User: The target is the GAF domain of the putative methyl-accepting chemotaxis protein sll0041 from Synechocystis sp.

Target sequence: EIQGVIQKNLDQARALFGCERLVFYYHPRYQPEAMVVQALDLTTQGLIDSKDPHPWGQEDMPSQIVAINDTSGASISNPHRQWLEQHQVKASLTVPLHRDNYPLGLLMAHHCQRPHQWEMRERQFLQQLTEELQTTL

Starting minibinder sequence: MSRLGIFEIRKNDDNTYEYIFGLPDGSKITVFAERSGDDEDRRVTLEGESELPISIRVLARVLLQ

Backbone model:
Amino acid sequence: EIQGVIQKNLDQARALFGCERLVFYYHPRYQPEAMVVQALDLTTQGLIDSKDPHPWGQEDMPSQIVAINDTSGASISNPHRQWLEQHQVKASLTVPLHRDNYPLGLLMAHHCQRPHQWEMRERQFLQQLTEELQTTL
Amino acid sequence: MSRLGIFEIRKNDDNTYEYIFGLPDGSKITVFAERSGDDEDRRVTLEGESELPISIRVLARVLLQ
Repeated sequence: EIQGVIQKNLDQARALFGCERLVFYYHPRYQPEAMVVQALDLTTQGLIDSKDPHPWGQEDMPSQIVAINDTSGASISNPHRQWLEQHQVKASLTVPLHRDNYPLGLLMAHHCQRPHQWEMRERQFLQQLTEELQTTL
Repeated sequence: MSRLGIFEIRKNDDNTYEYIFGLPDGSKITVFAERSGDDEDRRVTLEGESELPISIRVLARVLLQ
């Protein structure tokens, strides 16, 4: 099934990428519920609850990849900060999913123990991974 | 503690590479790649690409660019 295929790809991608949590959040506007698939390393706890949607699902989604190296100092809205704190996110790299400029969801990579400097190859990897996963849908 | 990929690279000649990726279950995937073109128009060709997992295809291309 499609959700199982995404799960397998996320598990492998997370391990190769080396982040603590990788989240595929897919919620096109015509579907009643979001599909949330996530991969965690062995030490990470706290699954992201599909009933607690990412603030960008309630607000305008970004049009480009967004890197937050240290969430404690980021210039973000209070709801976004609270969501990050609730899920223990210390660094976040987020790629928007879209089709013909319509937002479909997010692919998010998280570090939860400490801040992380997102390098160019990491951003390229997540961007290209998002494009490949999107074509699988 | 995070890093991009778990791998070993062996360069066979100027344009061909053998990538060995270690997966979490202890298995390994070997990818043979050819890199051609100038710095401005670099091309990467992976042997057997359609049979590779998405994450491995993406990682190999990112590392060779």

All structures and binding outcomes here are computed rather than measured.

For the first step, explain what S55P does to binding.

Expert: It enhances predicted binding. In the binder's helix, S55 rests against target A13, while proline also reaches target N9 and Q12. Its compact, rigid ring probably fits this patch more fully. The S55P design becomes the current lead.

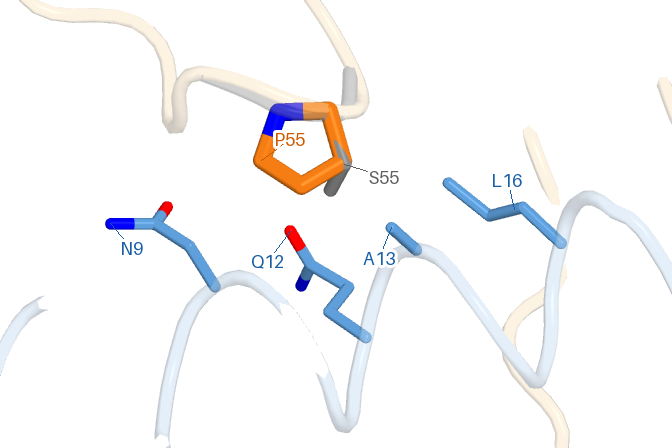
S55P, with the old side chain gray, the new one orange, and target N9, Q12, A13 and L16 blue. Dashes in these pictures mark polar contacts in a single prediction; a bond that most other predictions lack is treated as absent in the text.

User: Is the M1L variant predicted to bind the target more strongly?

Expert: No, it appears comparable. M1, in the binder's opening loop, has no stable contact with the target. Leucine leans on target R121, but that brings no clear gain, so M1 stays.

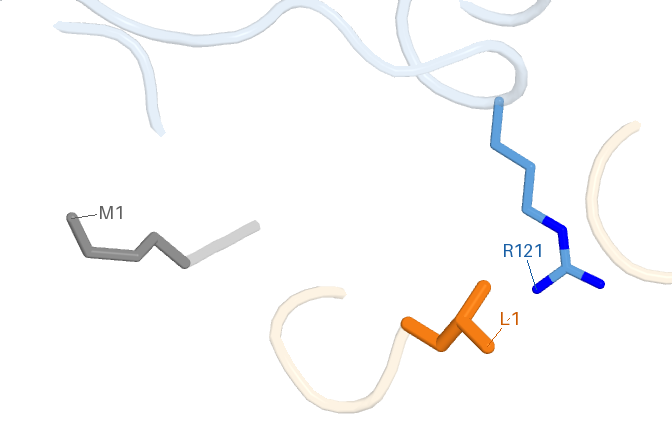
M1L near target R121, with the old binder laid onto the new pose.

User: Is the P55L/V58S variant a stronger binder?

Expert: No, it is predicted to be far weaker, with no reliable bound arrangement. In the current lead, binder P55 meets target N9, Q12 and A13, and binder V58 nestles among target F125, Q128, L129 and E132. Losing the ring or putting a polar serine in that partly greasy site could each hurt.

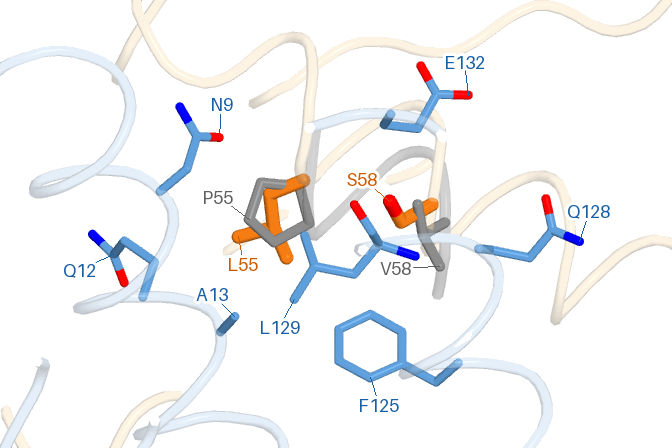
P55L/V58S with target N9, Q12, A13, F125, Q128, L129 and E132.

User: What's the effect of M1Q on binding?

Expert: Neutral, as modelled. Neither methionine nor the more polar glutamine holds a lasting contact with the target from this end of the binder. The change is not kept.

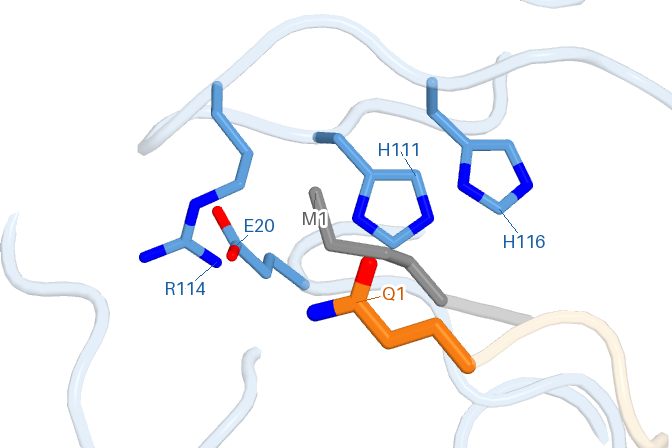
M1Q with target E20, H111, R114 and H116, the old binder laid onto the new pose.

User: Explain what P24W does to binding.

Expert: It leaves predicted binding about the same. This binder loop residue lies against target A15 as either proline or tryptophan. The much larger ring finds no additional partner, and P24 stays.

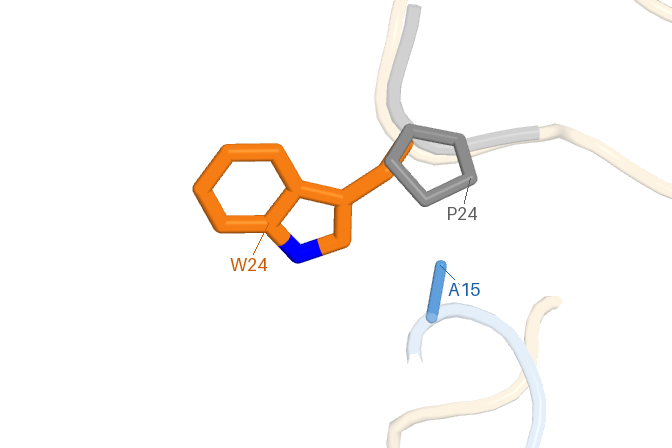
P24W beside target A15.

User: Is L23Q predicted to strengthen binding?

Expert: No, it looks similar. L23, on the binder's second strand, only grazes target Q12 and L16. Glutamine still brushes Q12, while neighbouring binder P24 loses its contact with target A15. These contacts seem to matter little, and the current lead stands.

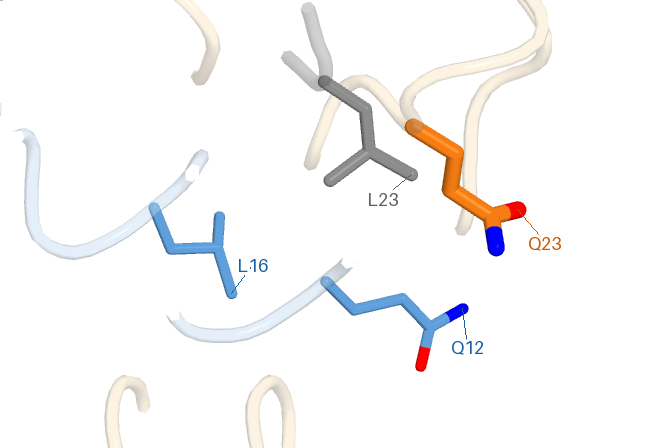
L23Q near target Q12 and L16.

User: Does V62Y make a stronger binder?

Expert: No, a much weaker one in the prediction. V62, on the binder's helix, fits against target R121, Q124 and F125. With tyrosine, the binder cannot be placed with confidence, which suggests too little room for a large aromatic ring.

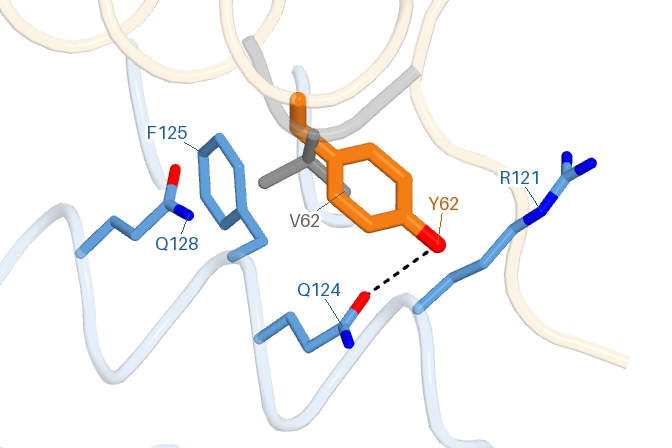
V62Y with target R121, Q124, F125 and Q128.

User: How does P55T affect binding?

Expert: Negatively, by prediction. Threonine hydrogen-bonds to target Q12 and still touches A13, but gives up N9. Binder I56 and L59 also both lose target L16. The new bond apparently fails to repay the lost packing, so P55 stays.

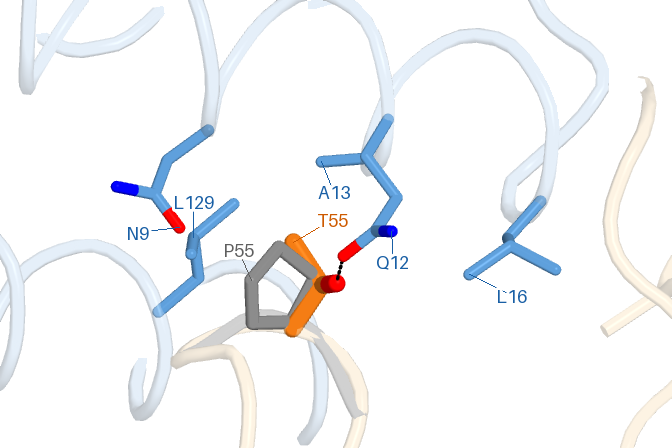
P55T with target N9, Q12, A13, L16 and L129.

User: Explain what P55W/L59K does to binding.

Expert: It severely impairs predicted binding, leaving no trustworthy pose. Tryptophan may crowd the patch around target A13 that proline occupies. Lysine puts a charge where binder L59 meets the hydrophobic target residues L16 and F125. Either change could be responsible.

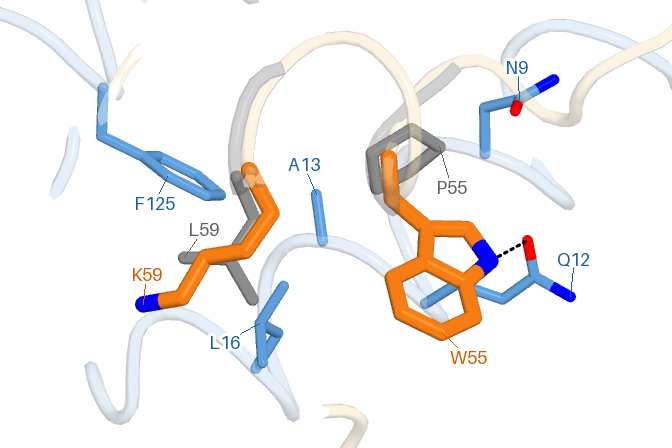
P55W/L59K with target N9, Q12, A13, L16 and F125.

User: Is the L63Q variant expected to bind more tightly?

Expert: No, it appears comparable. L63, near the end of the binder's helix, lies against target R121, and glutamine hydrogen-bonds to that arginine instead. The trade seems even, and L63 stays.

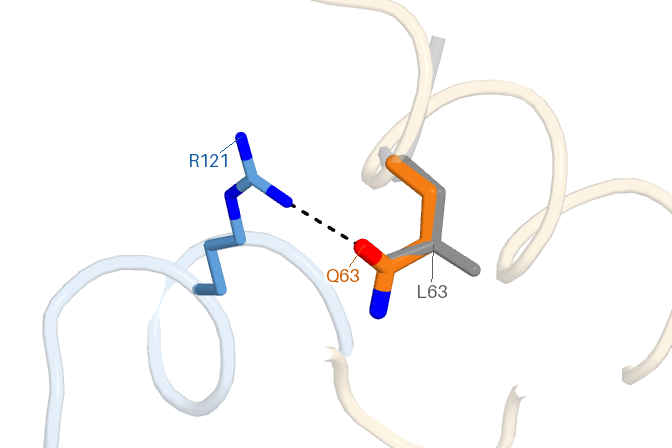
L63Q beside target R121.

User: Is L63E a stronger binder?

Expert: No, it is predicted to bind about as well. Glutamate replaces leucine's packing with a salt bridge to target R121. The attraction may be offset by the cost of drawing both charges away from water. The current lead is unchanged.

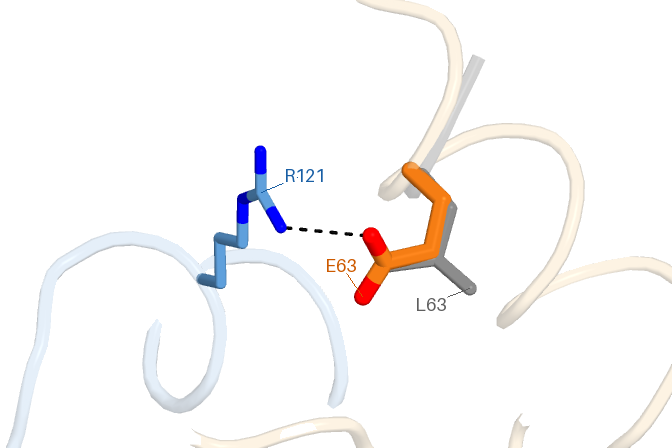
L63E beside target R121.

User: What's the effect of P55V/L63V?

Expert: Negative, as computed. Binder V55 keeps target N9 and A13 but loses Q12, binder V63 only skims target R121, and binder I56 loses target L16. Position 63 tolerates other changes, and P55T also loosens the contact with L16, so losing proline is the likelier cause, though this pair cannot prove it.

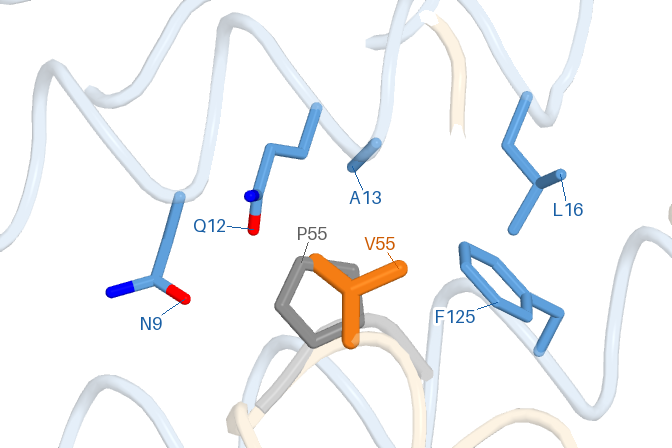
P55V with target N9, Q12, A13, L16 and F125.

User: Explain what I54Q does to binding.

Expert: It impairs predicted binding. I54, in the binder's helix, sits against target N9 and E132. Glutamine keeps both contacts and adds hydrogen bonds to N9 and the backbone of E132, so the contacts alone do not explain the loss. Partly burying a polar amide may cost more than those bonds return.

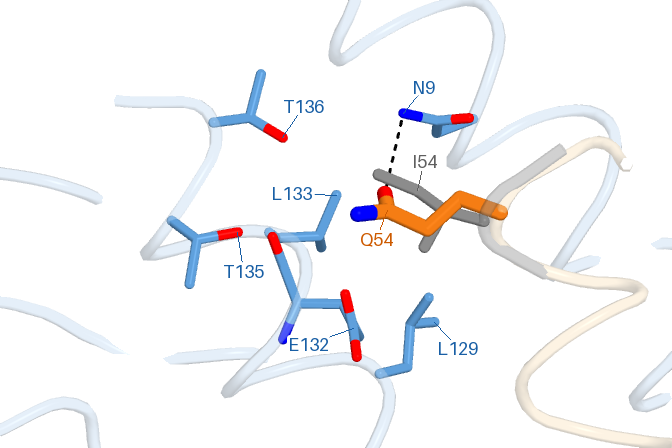
I54Q with target N9, L129, E132, L133, T135 and T136.

User: Is R57K/V58Y predicted to bind more strongly?

Expert: No, it appears to bind far more weakly, and no convincing complex emerges. Binder R57 forms a salt bridge with target E132, and lysine at least retains the charge. Tyrosine is far bulkier than binder V58, which sits against target F125 and L129. Crowding there is plausible, but neither change is tested alone.

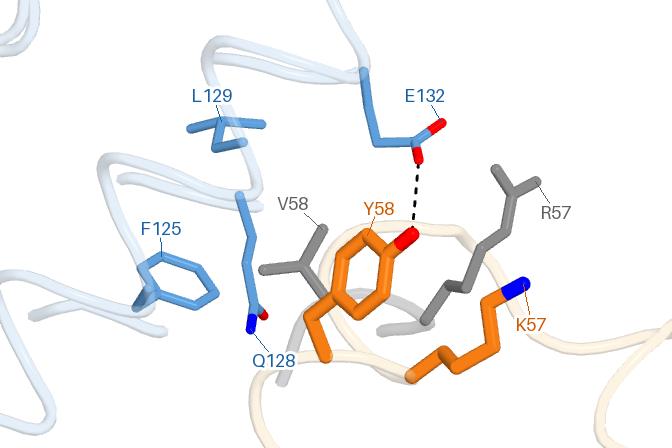
R57K/V58Y with target F125, Q128, L129 and E132.

User: Is the V62A variant a stronger binder?

Expert: No, it is modelled as much weaker, without a dependable placement on the target. Alanine probably leaves a gap where valine touches target R121, Q124 and F125. Together with V62Y, this suggests a site sensitive to size in both directions.

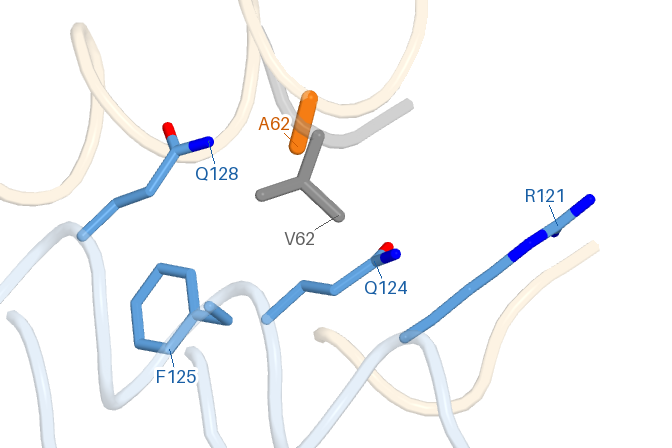
V62A with target R121, Q124, F125 and Q128.

User: What's the effect of I54N/V62N?

Expert: Negative, and strongly so in the prediction. Binder I54 normally meets target N9 and E132, and binder V62 meets target R121, Q124 and F125. With asparagine at both, the pose becomes uncertain. Each position also suffers when changed alone, so both losses of a branched hydrophobic side chain may contribute.

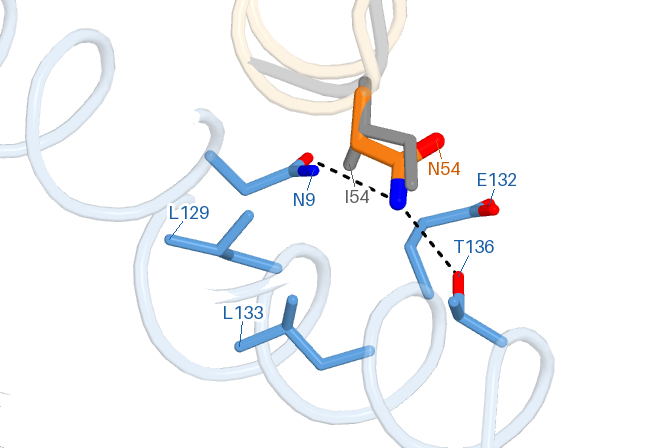
I54N with target N9, L129, E132, L133 and T136.

User: Explain what I9E does to binding.

Expert: It enhances predicted binding. Position 9 lies on the binder's first strand, where neither isoleucine nor glutamate makes a persistent target contact, so the contacts offer no explanation. I9E joins S55P in the current lead.

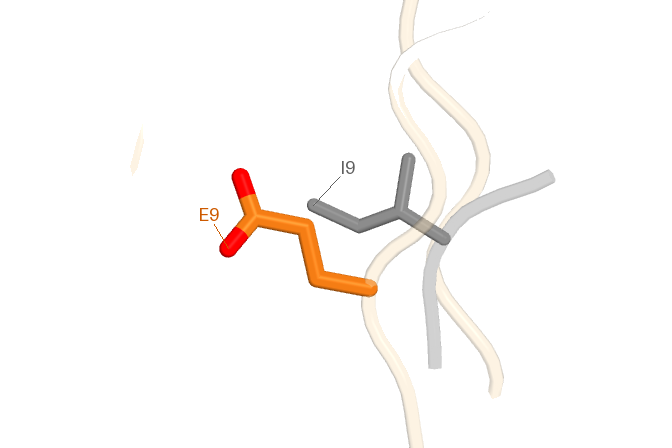
I9E, with no target residue close enough to be drawn.

User: Is the R61M/V62K variant predicted to bind more strongly?

Expert: No, it appears far weaker, with no credible bound position. Binder R61 only brushes target Q128, whereas binder V62 sits against target R121, Q124 and F125. A long, positive lysine beside that arginine is the likelier problem, although R61M may contribute.

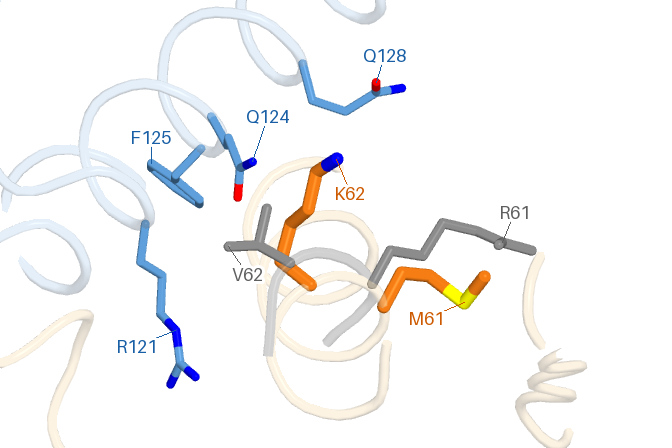
R61M/V62K with target R121, Q124, F125 and Q128.

User: Is the L4F/L59A variant a stronger binder?

Expert: Yes, it is predicted to be stronger, and it becomes the current lead. In the binder's opening loop, F4 keeps leucine's contacts with target F17, R121 and F125, gains L16 and loses E122. In the binder's helix, A59 keeps target F125 but gives up L16.

Elsewhere, binder M1 and S2 gain hydrogen bonds to target E119, while binder V58 loses target E132. The smaller alanine may make room for the phenyl ring on the same hydrophobic patch, but the gain can only be assigned to the pair.

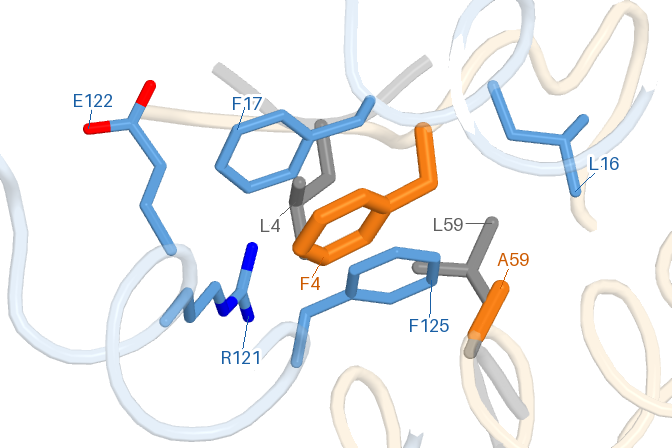
L4F/L59A with target L16, F17, R121, E122 and F125.

User: Which design is best overall?

Expert: The one carrying L4F/I9E/S55P/L59A. Its predicted binding is far better than that of the starting design, and its interface is modelled with confidence.

Final sequence: MSRFGIFEERKNDDNTYEYIFGLPDGSKITVFAERSGDDEDRRVTLEGESELPIPIRVAARVLLQ

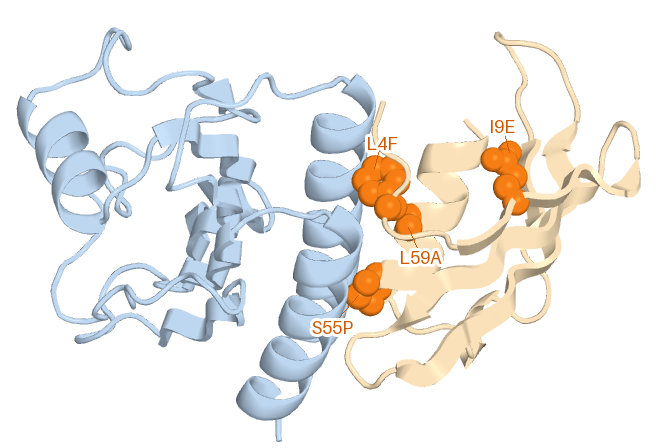
The final complex, with the target pale blue, the binder pale orange, and side chains that differ from the start as orange spheres.

User: What does this target want from a binder?

Expert: The predictions favor closely fitted, mostly nonpolar side chains against the target's helices, especially around L16, F17, F125 and L129.

On the binder's helix, they favor isoleucine at 54 against target N9 and E132, proline at 55 against target N9, Q12 and A13, and valine at 62 against target R121, Q124 and F125. Binder I56 and V58 add packing, and binder R57 pairs with target E132, though their individual worth is untested.

In the binder's opening loop, aromatic F4 is favored in combination with a small A59 on the helix, with the chain's first residues hydrogen-bonding to target E119. Glutamate at binder position 9 helps for reasons the contacts do not reveal.

The predictions argue against replacing P55, making position 54 polar, or making position 62 much larger or smaller. Serine or tyrosine at 58, lysine at 59, and asparagine or lysine at 62 also look risky, on evidence from paired changes only. Added hydrogen bonds or salt bridges at binder positions 54, 55 and 63 bring no predicted gain, so preserving close packing comes first.